# Mutations in a minibinder against a Bifidobacterium DUF1064 protein

The target was a DUF1064 domain-containing protein from Bifidobacterium, possibly a single domain of it. The binding site was largely helical and mixed hydrophobic with charged side chains. The binder was a 66-residue, three-helix miniprotein.

Target sequence: MDVKANYSSTVQHQKAEADRQRERGDDRLYISILRGKARNLMYRQNWQEVSLPEIVERFAPRASPIVKGNKIHYRSLDGAIDVLVDIGGGYLRIQDLKHSTRKRPEYLDLSGHNPRYVIVSGKKVRVLPPEQYNPITHFRIKHMLQIESPKHKS

Starting binder: QAETPKERERRILQRILREAEKQDPRGQAEILRPLFADEDEDEEEFDPERVKRELKTVRQMLRQLQ

Modelled complex:
Amino acid sequence: MDVKANYSSTVQHQKAEADRQRERGDDRLYISILRGKARNLMYRQNWQEVSLPEIVERFAPRASPIVKGNKIHYRSLDGAIDVLVDIGGGYLRIQDLKHSTRKRPEYLDLSGHNPRYVIVSGKKVRVLPPEQYNPITHFRIKHMLQIESPKHKS
Amino acid sequence: QAETPKERERRILQRILREAEKQDPRGQAEILRPLFADEDEDEEEFDPERVKRELKTVRQMLRQLQ
Repeated sequence: MDVKANYSSTVQHQKAEADRQRERGDDRLYISILRGKARNLMYRQNWQEVSLPEIVERFAPRASPIVKGNKIHYRSLDGAIDVLVDIGGGYLRIQDLKHSTRKRPEYLDLSGHNPRYVIVSGKKVRVLPPEQYNPITHFRIKHMLQIESPKHKS
Repeated sequence: QAETPKERERRILQRILREAEKQDPRGQAEILRPLFADEDEDEEEFDPERVKRELKTVRQMLRQLQ
């Protein structure tokens, strides 16, 4: 299974699907993709760049991708991790499924730790406000696919 | 003439910007929420500086569609 090739084809497919749904009067997928683009544009300067194949191999090796709307899920076989890709935004997060709830998803930094909390004397202490937590738990996906020539040189 | 994806995106962003400009900062935050709220930010305090950055981002997106 080639994560890189699958990612590229899935992005194109979901953007085309958004256009088809729009023609039927359903803008929800399109708005979700646009939301990802807006967040990328606003915040991308704060995010580290990562290789999607490397992140999937590290956190969810051998995961089969599951496409749901504007998201691609790569879940670890033990069910503990979800490498979650935002198609419109071209970024990912790493969700800690064991400690997430429906109301409070918990995300990891690149070292595999939840940076929102620090353990002090056996107790969780919230340490990072959202303005610091969010930038270190979102990662831009490296553009590694230059298979099709762009319109010209950059 | 048929609307391209870029033209639709421009139209939607222009509509959002026009509606937001009619509102005070709290109303602007509500209009911008579909584009900018993260799933885990539902307890987020109102932040007028964030609203300013969000509006700037919408305008930047419009410029990129030129």

The site centered on the target's Y30, I31, L34, A38, L41 and M42, interspersed with the basic R35, K37 and R39. Each mutation was made in the binder and judged against the parent sequence, the best design up to that point. All structures and effects here were predicted, and none was measured.

## E54Q

E54, in helix 3, lay against the target's M42. The prediction was that the binder would bind far worse with glutamine there. The mutant had no reliable docked position. Since size hardly changed, the lost charge may have mattered, though the M42 contact did not explain why.

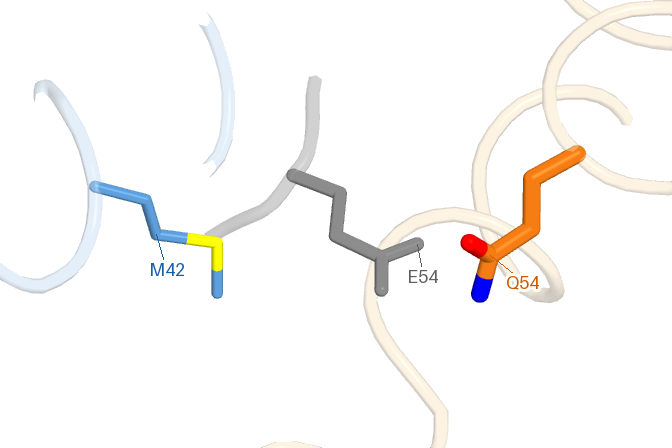
E54Q overlaid on the parent pose near M42, with the old side chain gray, the new one orange and target residues blue. Here and below, any dashes link polar atoms that lie close in one sampled model; only those that persist from model to model count as bonds in the text.

## L35A

L35, in helix 2, rested on the target's L34. Modeled with alanine, binding appeared severely impaired. No dependable complex emerged, probably because a methyl group left too much of the hydrophobic patch uncovered.

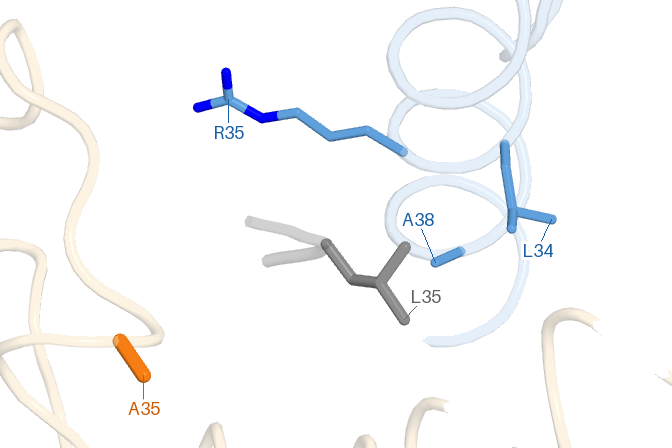
L35A overlaid on the parent pose, beside target L34, R35 and A38.

## M61F

M61, in helix 3, touched the target's K37, A38 and L41. With phenylalanine, the binder was expected to bind much less tightly. Its placement became uncertain, suggesting that a rigid ring could not fit where flexible methionine had.

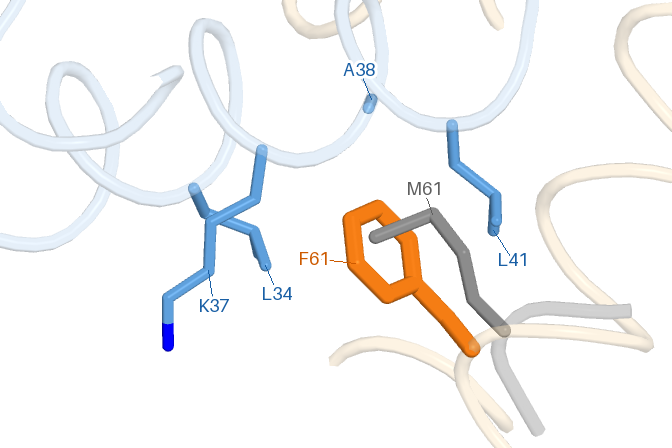
M61F among target L34, K37, A38 and L41.

## M61S

Serine replaced the same methionine against the target's K37, A38 and L41. Following this mutation, the predicted complex was far less stable. No clear binding mode remained, and a short polar side chain presumably left the space unfilled.

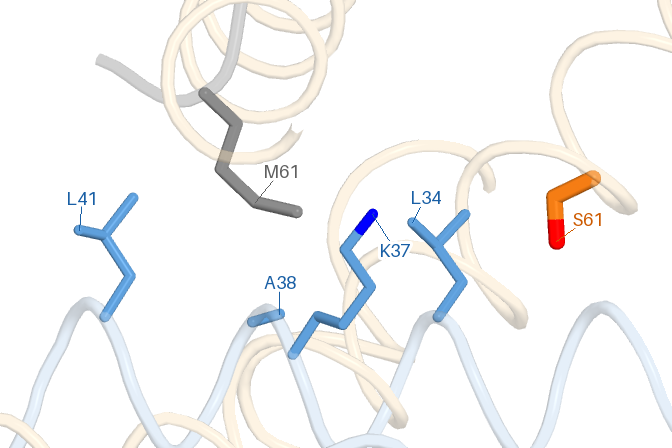
M61S overlaid on the parent pose, near target L34, K37, A38 and L41.

## L35S

Serine replaced the leucine that met the target's L34. The mutant was predicted to bind far worse and could not be placed reliably. As with alanine, lost nonpolar bulk was the likely cause.

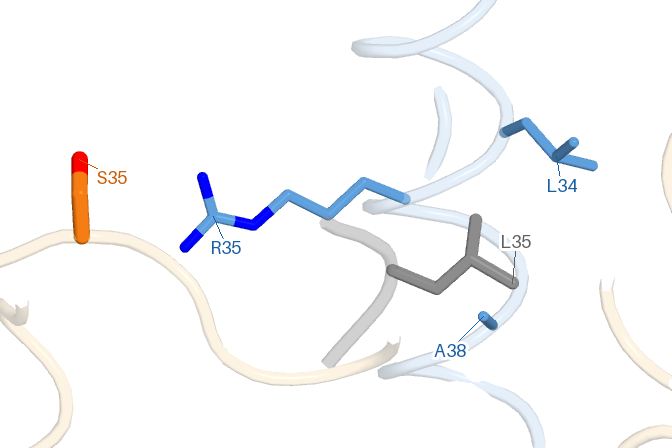
L35S overlaid on the parent pose, beside target L34, R35 and A38.

## M61I

Isoleucine took over methionine's position by the target's K37, A38 and L41. In the model, this greatly impaired binding and left the docking unresolved. Hydrophobicity alone seemed insufficient, and the three substitutions together suggested a need for a long, unbranched side chain.

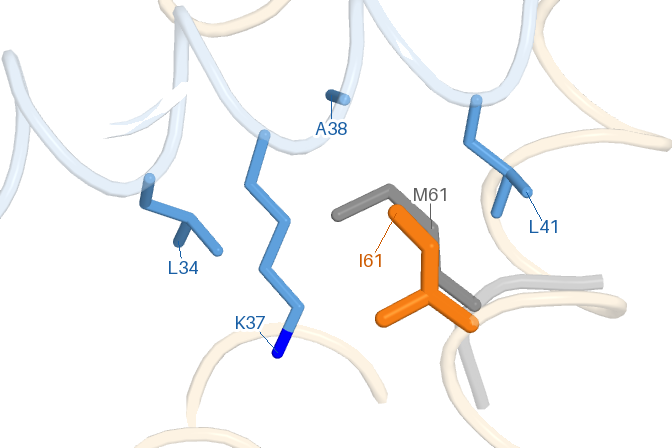
M61I among target L34, K37, A38 and L41.

## E9N

E9, in helix 1, formed a salt bridge with the target's K37, touched L34 and made a backbone hydrogen bond with Y30. With asparagine, much weaker binding was expected. No trustworthy pose was found, plausibly because the shorter, neutral side chain could not pair with the lysine.

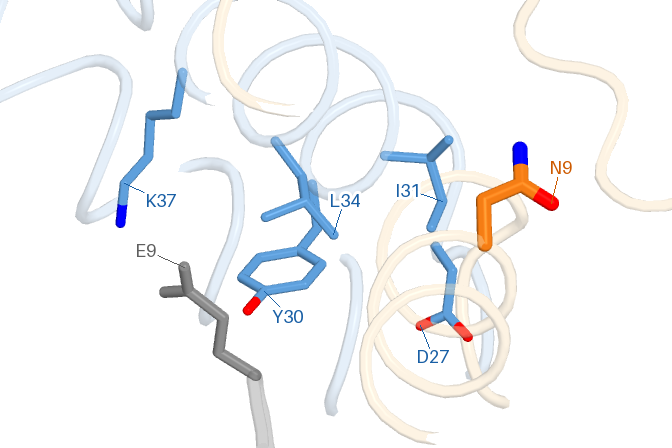
E9N overlaid on the parent pose, near target Y30, L34 and K37.

## P34V

P34, in helix 2, only grazed the target's R35. Following the change to valine, the modeled complex was more stable, and this mutant became the parent sequence.

V34 made a backbone hydrogen bond with R35. Helix 1 also rearranged its contacts: P5 met the target's Y30, and I12 moved from Y30 to D27 and I31. E9 lost its hydrogen bond with Y30, while R8 no longer sat close to the target's like-charged R22. Removing proline's constraint may have let the backbone settle into a better fit.

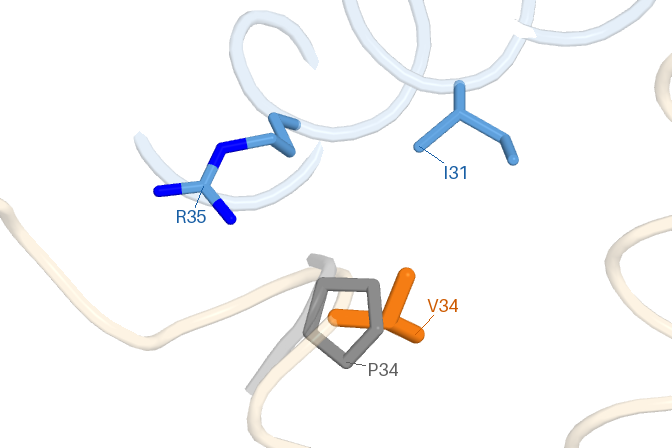
P34V beside target I31 and R35.

## L13R

L13, in helix 1, leaned on the target's L34. The binder was predicted to bind far worse if arginine stood there. No convincing pose survived, probably because a charge had entered a hydrophobic contact near the target's own basic residues.

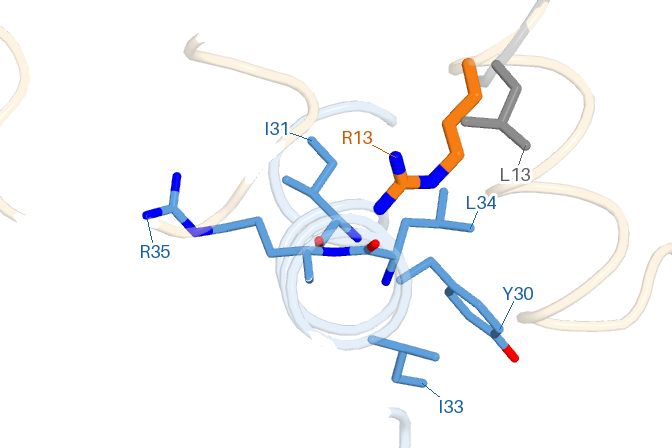
L13R overlaid on the parent pose, near target I31, L34 and R35.

## L35Y

Tyrosine replaced L35, which contacted the target's L34. Modeled binding appeared about unchanged, and the parent sequence was kept.

Y35 lay against the target's I31 and made a backbone hydrogen bond with R35. The binder's I12 gained contact with Y30, F36 with R35, and E41 formed a salt bridge with R39. However, F36 left M42, and backbone hydrogen bonds from V34 to R35 and A37 to R39 disappeared. These changes apparently canceled out. Unlike alanine and serine, tyrosine retained the bulk this position seemed to need.

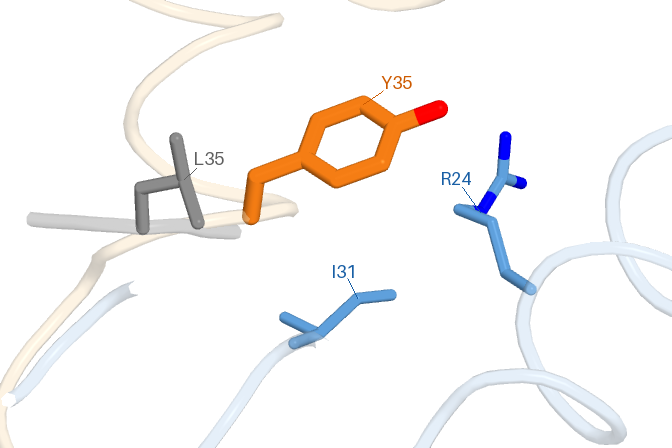
L35Y near target R24 and I31, with the parent binder overlaid on the new pose.

## D38L

D38, in the loop after helix 2, lay against the target's R39. With leucine, the binder was expected to bind much less tightly. The complex became ill-defined, likely because a nonpolar group suited these basic, polar surroundings poorly.

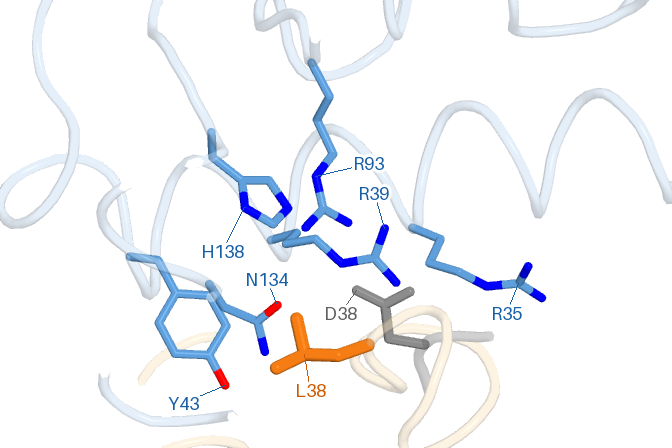
D38L near target R35, R39, R93 and N134.

## A37I

A37, in the same loop, made backbone hydrogen bonds with the target's R35 and R39. After mutation to isoleucine, the predicted complex was about equally stable, and the parent sequence stayed.

I37 merely brushed both arginines. The binder's D40 gained contact with the target's P105 and a hydrogen bond with Y107, while E41 formed a salt bridge with R39. The loop seemed able to exchange one set of contacts for another.

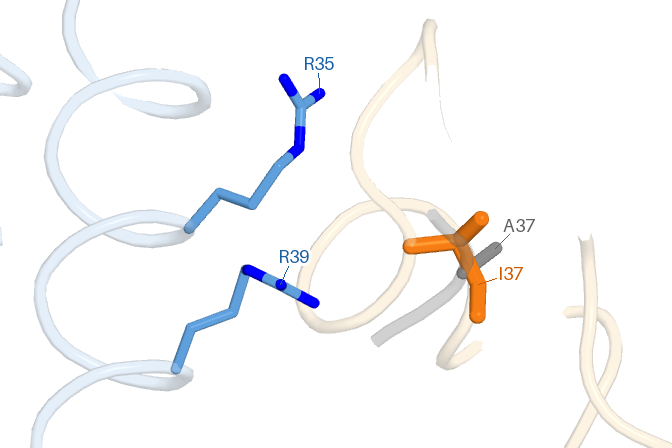
A37I beside target R35 and R39.

## L13Y

Tyrosine replaced L13 against the target's L34. The mutant was predicted to bind far worse and had no settled orientation. Together with arginine, this suggested that the position had little room for larger, more polar side chains.

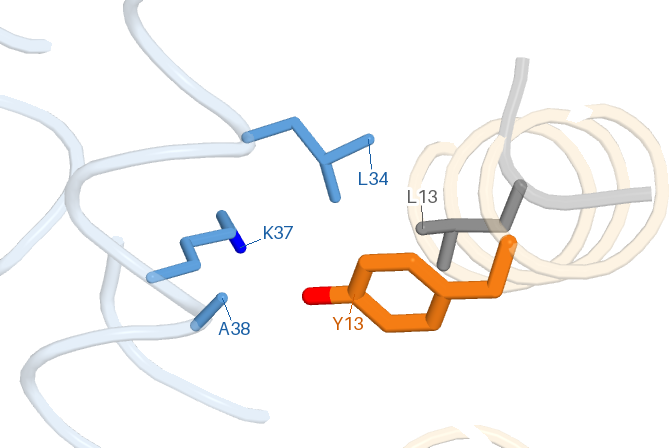
L13Y near target L34, K37 and A38.

## F36H

F36, in helix 2, covered the target's A38 and M42. Modeling histidine there appeared to impair binding severely. No credible docking resulted, and the smaller, polar ring was probably a poor partner for that nonpolar surface.

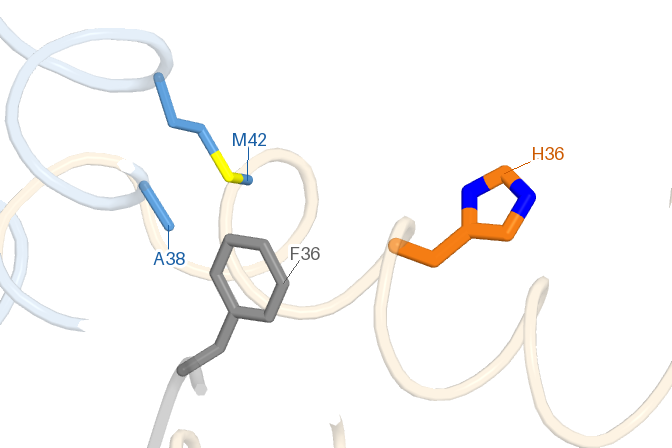
F36H overlaid on the parent pose, beside target A38 and M42.

## R11S

R11, in helix 1, formed salt bridges with the target's E23 and D27. With serine, the binder was expected to bind about as tightly, and the mutation was not carried forward.

S11 made no lasting target contact, while I12 regained contact with the target's Y30. The salt bridges may have contributed little, as is common for those exposed to water.

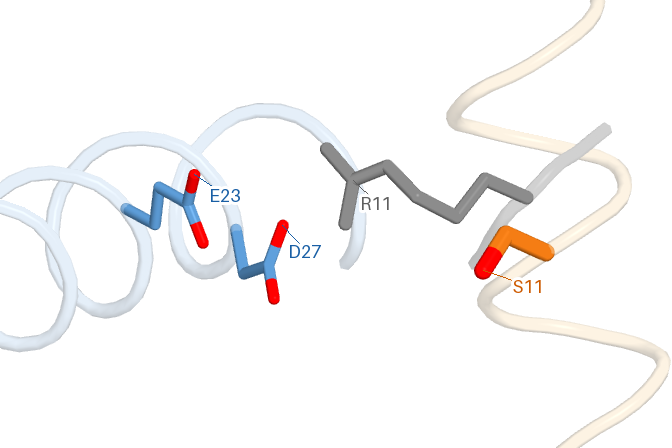
R11S near target E23 and D27.

## T57V

T57, in helix 3, touched the target's A38 and L41. Following its replacement by valine, the computed complex was more stable, and the mutant became the parent sequence.

V57 kept those contacts and also reached M42. Exchanging a hydroxyl for a methyl group preserved the shape and probably matched the hydrophobic patch better.

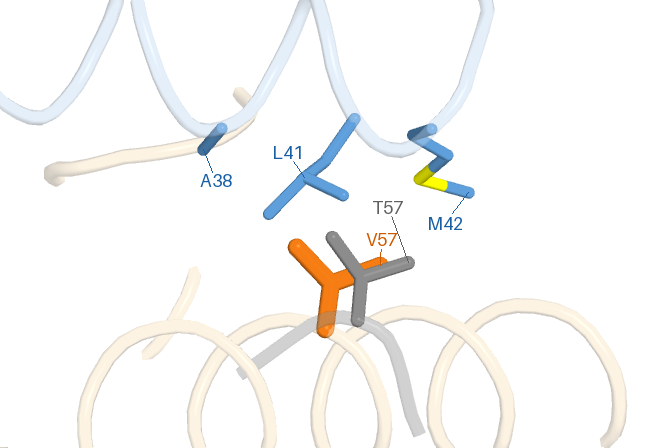
T57V against target A38, L41 and M42.

## V57M

Methionine replaced V57, which nestled against the target's A38, L41 and M42. Far worse binding was predicted, with no well-supported pose. The longer side chain likely overfilled a space that had accommodated threonine and valine.

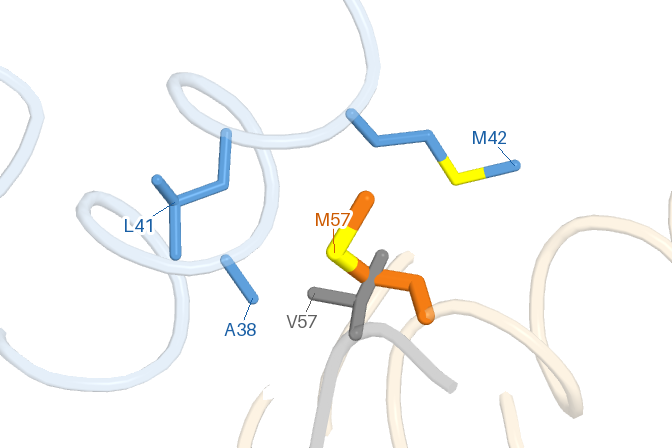
V57M among target A38, L41 and M42.

## The resulting design

The best design carried P34V and T57V. It was predicted to bind far better than the starting binder, with a confidently modeled interface.

Final binder: QAETPKERERRILQRILREAEKQDPRGQAEILRVLFADEDEDEEEFDPERVKRELKVVRQMLRQLQ

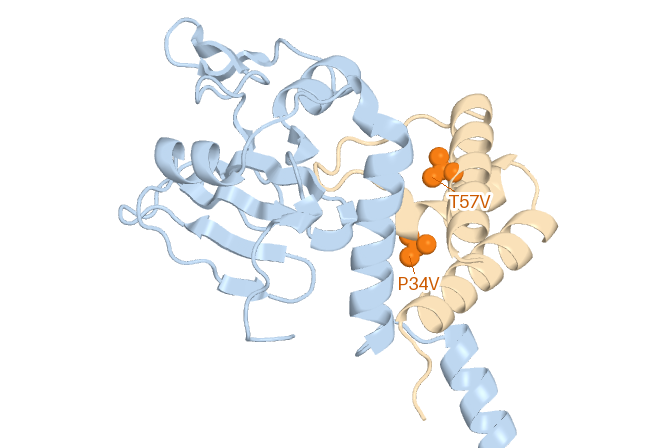
The final complex, with the target pale blue, the binder pale orange and the mutated side chains as orange spheres.

## What the target wanted

The predictions favored closely fitted nonpolar side chains over the target's L34, A38, L41 and M42. In the binder, that meant leucine at 13, a bulky residue such as leucine or tyrosine at 35, phenylalanine at 36, compact valine at 57 and flexible methionine at 61. Valine was preferred to proline at 34, where the backbone engaged the target's R35.

Around this core, the models favored keeping the binder's acidic E9, D38 and E54, with E9 paired to the target's K37. Positions 11 and 37 tolerated the substitutions tried. The predictions argued against removing those acidic groups, shrinking position 35, adding polarity at 13 or 36, lengthening 57, or placing a ring, a branch or a short polar side chain at 61.